The target is 2-amino-4-hydroxy-6-hydroxymethyldihydropteridine pyrophosphokinase from Acidobacteriota.

Target sequence: MTSSKDALSPLRIYIELGSNLGDRERNLAEAIRRLAASRITIVSDSSVYETEPVGFEDQPWFLNQVIEAATSLDAEQTLSIFKAIEAEMGRKQSVRNGPRLIDIDLLFFGEQTIDLPHLKIPHPRAHLRRFVLAPLSEIAPDLRHPRLGKNCAELLHELQDRSQVRLFRQR

Starting nanobody, numbered sequentially rather than by an antibody scheme: QVQLQESGGGLVEAGGSLRLSCLGSGLFDSFFILGWFRQAPGKEREFVASIDTDTDRTNYADSVKGRFTISRDNAKNTVYLQMSSLKPEDTAVYYCAGIDDAGEKVWGQGTQVTVSS

Predicted structure:
């Protein structure tokens, strides 16, 4: 724990990126560029995976990627940045209420647990989704879930989610 | 099991607006996707709109794009369907629906919307 009143020590965070519209690969790359410009240091990125969507009706398949990063921002500030990037990328590509080009989700924020209506850390479904655990386990297999006590490799092994996830582009 | 309760239905003139609400205890903890469907007399139930509770990504049926907006209020455990520029063909029973983490669909009781010409 730093005692400096000037800044918090950087924390390791994990970010899920998803895109199923337009040039999906370009959207992932643009999101990473914008994150890197926003007081978030990119440490590592997973391979890109193509994943089966879930919902009430058919959707185009996603490309998903997990990013390991570091930041001295708190979780609320970090979430605000994610929402701003999502909005800016969507606004440039669509009319009001148009489809979103990119999803940016906060999976883990150091070892913190946060349970607020607008912010839940770890992400409440991170351990339930193959499209999260496959890329996350690639870059951080030993990362422990602070509530469940299991690491990501163990969570992936136990996973019951049968949705398809396949390698799209090797890191 | 979470119960979904719709409200806000009624009679409205063509061109008018109406806001439907769907309330459920723990709504956004229980469902990763919430949405609205509708069923006109003698027709199959059809998709209207959905929202992903993790990402806020929305989807709309072509017939309602630009006229209907789905939104949510986490503090009130409520999802909304704001309907504008209503047409007689929008007359239907509107259902709130959710997909839980097990992939099971849960349906509300429905609320009647009637658009008069």
């Amino acid at each position: 724990m730093t005692s400096s009143k000037d800044a918090l020590s950087p924390l390791r965070i994990y970010i899920e990126l998803g895109s199923n519209l337009g040039d999906r690969e370009r959207n992932l790359a643009e999101a990473i560029r914008r994150l890197a410009a926003s007081r978030i240091t990119i440490v590592s990125d997973s391979s890109v995976y193509e994943t089966e969507p879930v919902g009430f009706e058919d959707q185009p398949w996603f490309l998903n990627q997990v990013i390991e990063a570091a930041t001295s921002l708190d979780a609320e500030q970090t979430l605000s940045i994610f929402k701003a990037i999502e909005a800016e990328m969507g606004r440039k590509q669509s009319v009001r209420n148009g489809p979103r080009l990119i999803d940016i989700d906060l999976l883990f924020f150091g070892e913190q647990t946060i349970d607020l209506p607008h912010l839940k850390i770890p992400h409440p479904r991170a351990h339930l989704r193959r499209f999260v655990l496959a890329p996350l386990s690639e870059i951080a297999p030993d990362l422990r879930h602070p509530r469940l006590g299991k690491n990501c490799a163990e969570l992936l092994h136990e996973l019951q989610d049968r949705s398809q996830v396949r390698l799209f582009r090797q890191r | 099991q979470v119960q979904l309760q719709e409200s806000g239905g009624g009679l409205v003139e063509a061109g008018g607006s109406l806001r439907l609400s769907c309330l459920g205890s723990g709504l956004f903890d229980s469902f990763f996707i919430l949405g609205w469907f509708r069923q006109a007399p003698g027709k199959e139930r059809e998709f209207v709109a959905s929202i992903d509770t993790d990402t806020d990504r929305t989807n709309y049926a072509d017939s309602v794009k630009g006229r209907f907006t789905i939104s949510r209020d986490n503090a009130k455990n409520t999802v909304y369907l704001q309907m504008s520029s209503l047409k007689p063909e929008d007359t239907a029973v509107y259902y709130c629906a959710g997909i839980d983490d097990a992939g099971e669909k849960v349906w509300g009781q429905g609320t009647q919307v009637t658009v008069s010409s």

Every structure and outcome described here is computed by a model rather than measured.

The first mutant is S30->I/I99->L. The binder's S30, in CDR1, makes no consistent target contact, while I99, in CDR3, rests against target G55 and F56. Is this mutant expected to keep, gain or lose binding relative to the starting design?

Prediction: Likely to gain binding, so both edits are carried forward. I30 makes no lasting contact, and L99 covers the same two residues. Elsewhere, binder R57 gives up contacts with target N20, F62 and the R100 backbone, but adds salt bridges to E86 and D105 and packing against D103. That charge pairing may explain the gain, though neither edit can be credited alone.

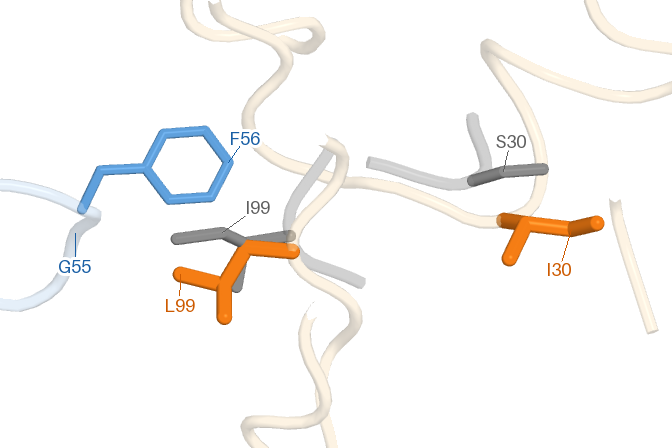
The S30->I/I99->L edits with target G55 and F56, showing old side chains in gray, new ones in orange and target residues in blue. In every panel, a dashed line is a polar contact in that particular model; the text counts only contacts that most of the models share.

In CDR3, A97 lies against target F56, and L99 against G55 and F56. Would A97->Q/L99->F be a stronger or a weaker candidate than the best design so far?

Prediction: Much weaker, it seems, and both edits are dropped. The model cannot place this binder reliably. Two larger side chains may overcrowd the space around F56, but their effects cannot be separated.

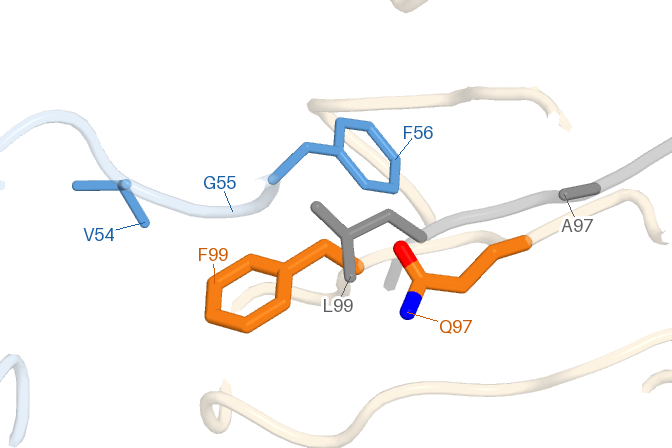
The A97->Q/L99->F edits with target V54, G55 and F56.

The binder's L34, in CDR1, only grazes target F56. How does L34->G compare with the best design so far?

Prediction: It probably matches it, and L34 stays. Glycine also just brushes F56, while binder D101 trades packing against target L128 for a salt bridge with R129. The leucine side chain appears to add little to the interface.

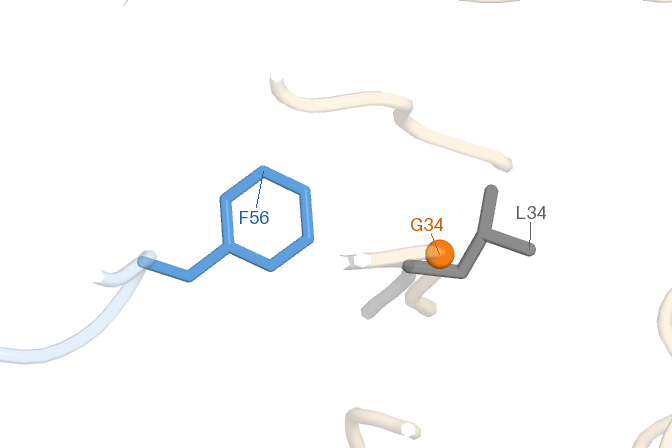
The L34->G edit with target F56.

Next door in CDR1, I33 sits against target F56. Is I33->E expected to keep, gain or lose binding?

Prediction: Likely to gain binding, and E33 joins the best design so far. Glutamate lies against both G55 and F56 of the target and hydrogen bonds to the F56 backbone. The likely advantage is that a carboxylate can accept a hydrogen bond from the loop's main chain, which isoleucine cannot do.

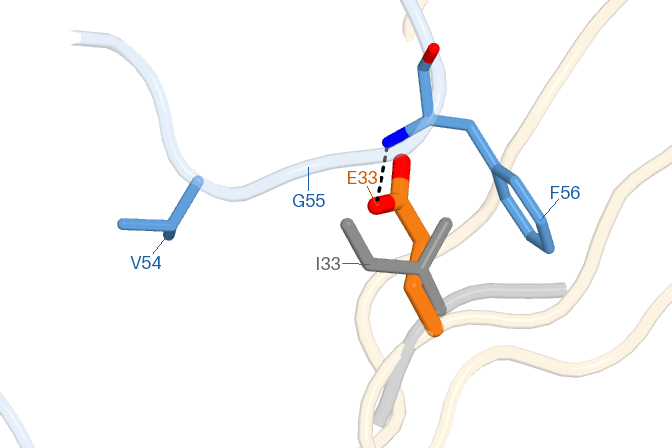
The I33->E edit with target V54, G55 and F56.

E104, in the binder's CDR3, has no lasting contact with the target. Would the charge reversal E104->K make a stronger or a weaker candidate?

Prediction: Neither; it seems equivalent, and E104 remains. Lysine finds no steady partner either, which probably explains why the charge matters so little in this mutant.

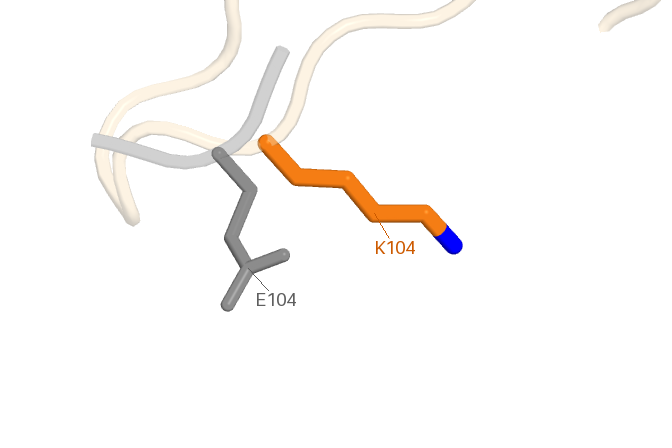
The E104->K edit, with no target residue near enough to be drawn.

Binder E33 touches target G55 and F56 and hydrogen bonds to the F56 backbone. How does the shorter side chain of E33->D compare?

Prediction: It probably matches the best design so far, which keeps E33. Aspartate no longer reaches G55 but preserves the hydrogen bond and the packing against F56. This suggests that the hydrogen bond matters more than side-chain length.

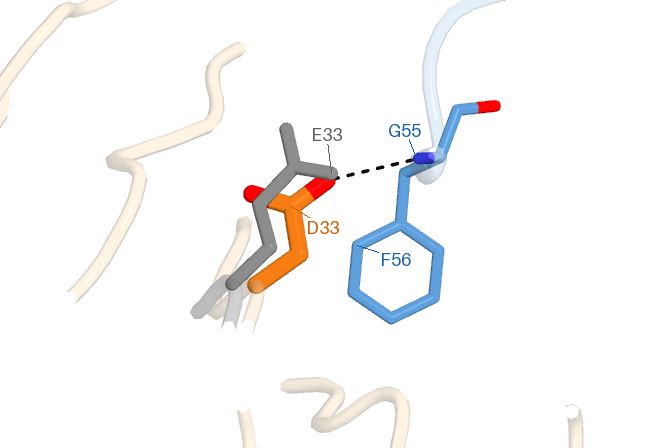
The E33->D edit with target G55 and F56.

The small A97 of CDR3 rests against target F56. Is A97->T expected to keep, gain or lose binding?

Prediction: Likely to keep it, and the edit is not adopted. Threonine meets F56 too, while binder E33 loses its contact with target G55. There seems to be room for a slightly larger residue, but no reward for it.

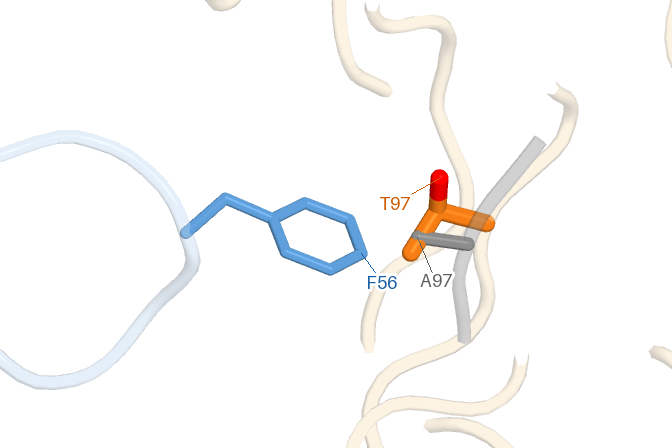
The A97->T edit with target F56.

G35, at the end of the binder's CDR1, makes only glancing contact with target F56. Would G35->F be a stronger or a weaker candidate?

Prediction: Far weaker, it seems, so G35 stays. No trustworthy arrangement of the complex emerges. Glycine has no side chain, and an added ring may occupy the space that the target's F56 needs.

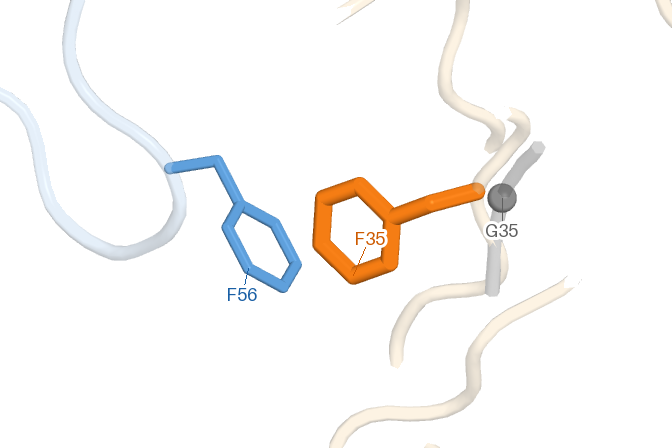
The G35->F edit with target F56.

Neither D52 in CDR2 nor E104 in CDR3 touches the target consistently. How does D52->N/E104->K compare with the best design so far?

Prediction: It probably underperforms, and the pair is discarded. Neither new residue makes steady contact, yet the binder shifts position. Its F32 stops packing against target R125, and its D54 against P124 and R125. In exchange, D54 gains a hydrogen bond to H123 and a salt bridge to R129, and binder D29 forms a backbone hydrogen bond with R125. The lost packing may be the cost, but the contacts do not explain the shift. E104->K is neutral alone, so either D52->N or the combination is involved.

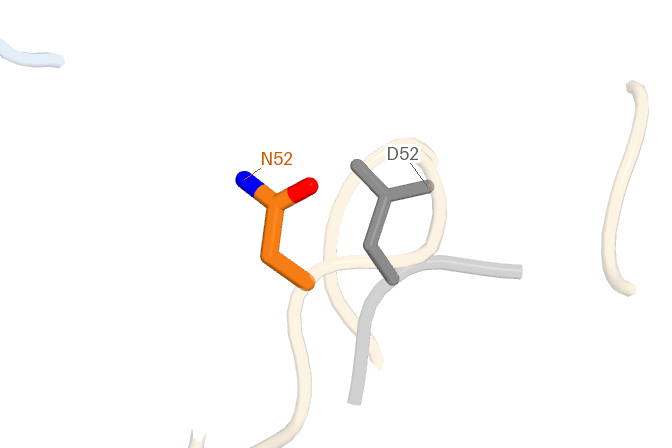
The D52->N edit, with no target residue near enough to be drawn.

I30 in CDR1, like D52 in CDR2, lacks a steady partner on the target. Is I30->V/D52->N expected to keep, gain or lose binding?

Prediction: Likely to gain binding, and both edits are carried forward. V30 just brushes target R125, and N52 still makes no regular contact, so the contacts offer little explanation. Since D52->N appears in both a worse and a better mutant, it cannot be called helpful or harmful by itself.

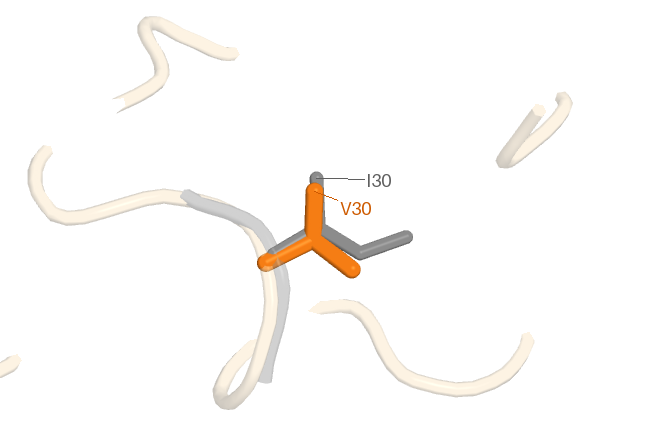
The I30->V edit, with no target residue near enough to be drawn.

In CDR1, F31 lightly touches target R125, and L34 lightly touches F56. Would F31->K/L34->D be a stronger or a weaker candidate?

Prediction: Much weaker, it seems, and neither edit is kept. The model finds no dependable way to dock this mutant. Lysine could be repelled by R125, or aspartate could put a charge in a sheltered part of the nanobody. Tolerating glycine at position 34 need not mean tolerating a charge, but either edit could be responsible.

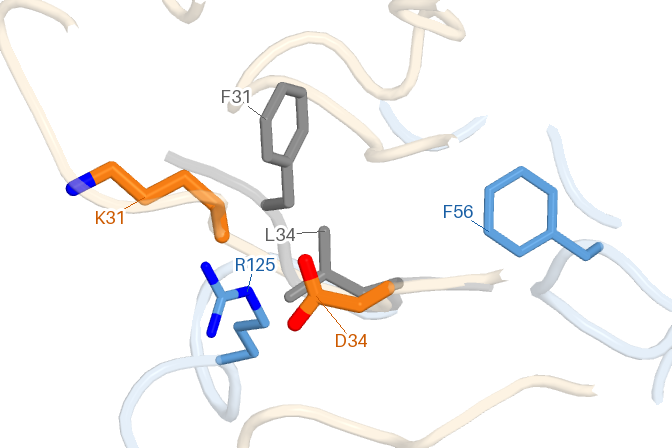
The F31->K/L34->D mutant laid onto the earlier design's pose, with target F56 and R125.

D54, in CDR2, lies against target H123, P124 and R125 and forms a salt bridge with R125. D101, in CDR3, lies against R125 and L128 and pairs with the charges of R125 and R129. How does D54->E/D101->S compare with the best design so far?

Prediction: It probably underperforms by a wide margin, so both aspartates remain. The binder's placement becomes too uncertain to read contacts from. Serine removes a negative charge facing two arginines, and glutamate may be too long for the fit at position 54, though neither edit is tested alone.

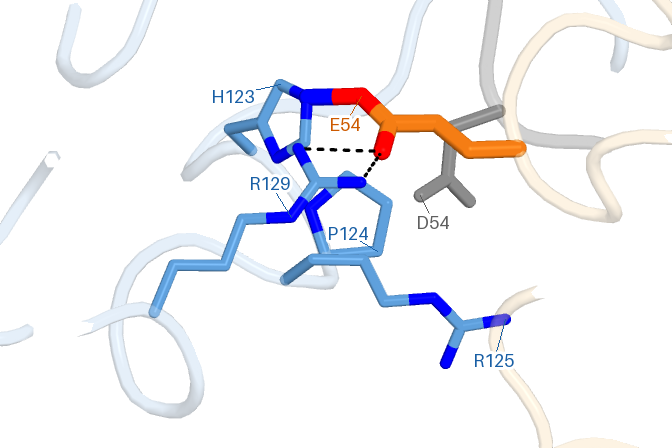
The D54->E edit with target H123, P124, R125 and R129.

R57, in CDR2, forms salt bridges with target E86, D103 and D105 and hydrogen bonds to the I104 backbone. It also lies against D103 and, despite their like charges, R100. K105, in CDR3, rests against target F56. Is R57->L/K105->R expected to keep, gain or lose binding?

Prediction: Likely to lose binding, and the edits are set aside. L57 merely grazes R100, while R105 still lies against F56 and adds hydrogen bonds to the G55 and F56 backbone. The binder shifts: its T53 gains a hydrogen bond to R125, its D54 leaves H123, and its T58 loses a backbone hydrogen bond with R100. Leaving the acidic cluster without a positive partner plausibly outweighs the new bonds, although the two edits are not separated.

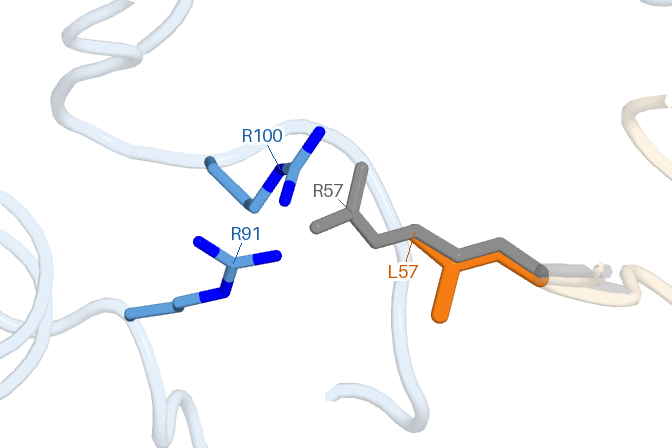
The R57->L edit with target R91 and R100, the old binder laid onto the new pose.

The binder's G35 is still only in faint contact with target F56. Would G35->L be a stronger or a weaker candidate?

Prediction: Far weaker, it seems, and glycine is retained. As with phenylalanine, the model cannot settle on a convincing complex. The similar results for an aromatic and an aliphatic side chain point to bulk as the problem.

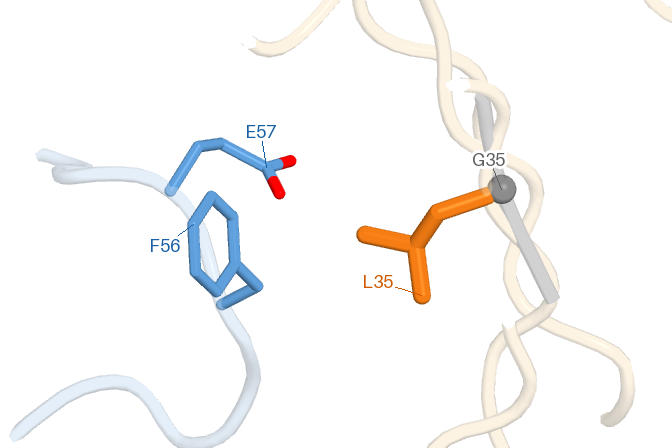
The G35->L edit with target F56 and E57.

E33, in CDR1, touches target G55 and F56 and hydrogen bonds to the F56 backbone, while G98, in CDR3, just brushes F56. How does E33->L/G98->V compare with the best design so far?

Prediction: It probably underperforms, and neither edit is adopted. L33 keeps the packing but cannot make the hydrogen bond, and V98 still only skims F56. Binder S50 gains contact with F56, while F32 loses contact with G55. The missing hydrogen bond fits the other results at position 33, though valine may also contribute.

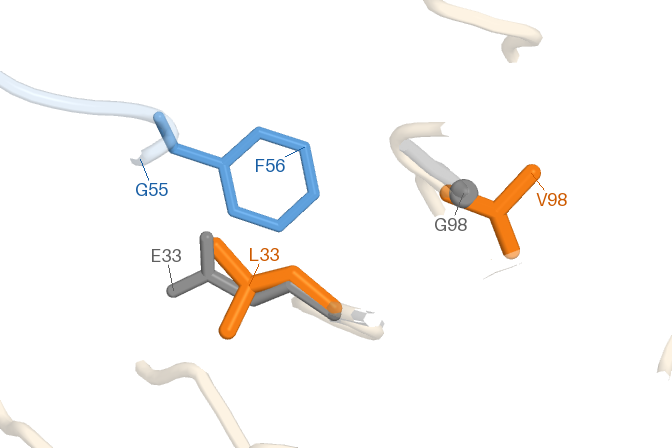
The E33->L/G98->V edits with target G55 and F56.

The best design overall carries S30->V/I33->E/D52->N/I99->L relative to the start. It is predicted to be a far better candidate than the starting nanobody, with moderate confidence in the modelled interface.

Final sequence: QVQLQESGGGLVEAGGSLRLSCLGSGLFDVFFELGWFRQAPGKEREFVASINTDTDRTNYADSVKGRFTISRDNAKNTVYLQMSSLKPEDTAVYYCAGLDDAGEKVWGQGTQVTVSS

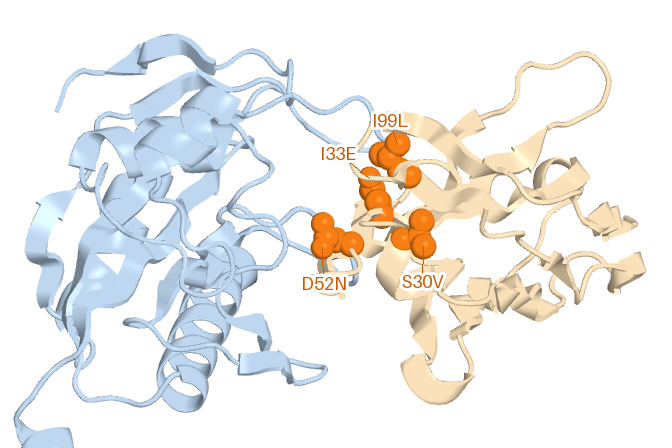
The whole final complex, with the target in pale blue, the binder in pale orange and the side chains that differ from the start as orange spheres.

The predictions favor a binder that encloses the target's F56 loop and matches the charged patches nearby. Binder F37, F47, A97, L99 and K105 surround F56 with nonpolar surface, while F32 lies against target V54, G55 and R125. Position 33 does best with glutamate or aspartate, either of which can hydrogen bond to the F56 backbone. Position 35 favors glycine, and position 97 accepts alanine or threonine.

The charged contacts appear to call for arginine at binder position 57, facing target E86, D103 and D105, and for aspartates at 54 and 101, facing R125 and, from 101, R129. These preferences rest on modelled contacts and paired edits. The predictions argue against bulk at 35, enlarging 97 and 99 together, introducing charges at 31 and 34 together, and giving up the salt bridges or the hydrogen bond from position 33.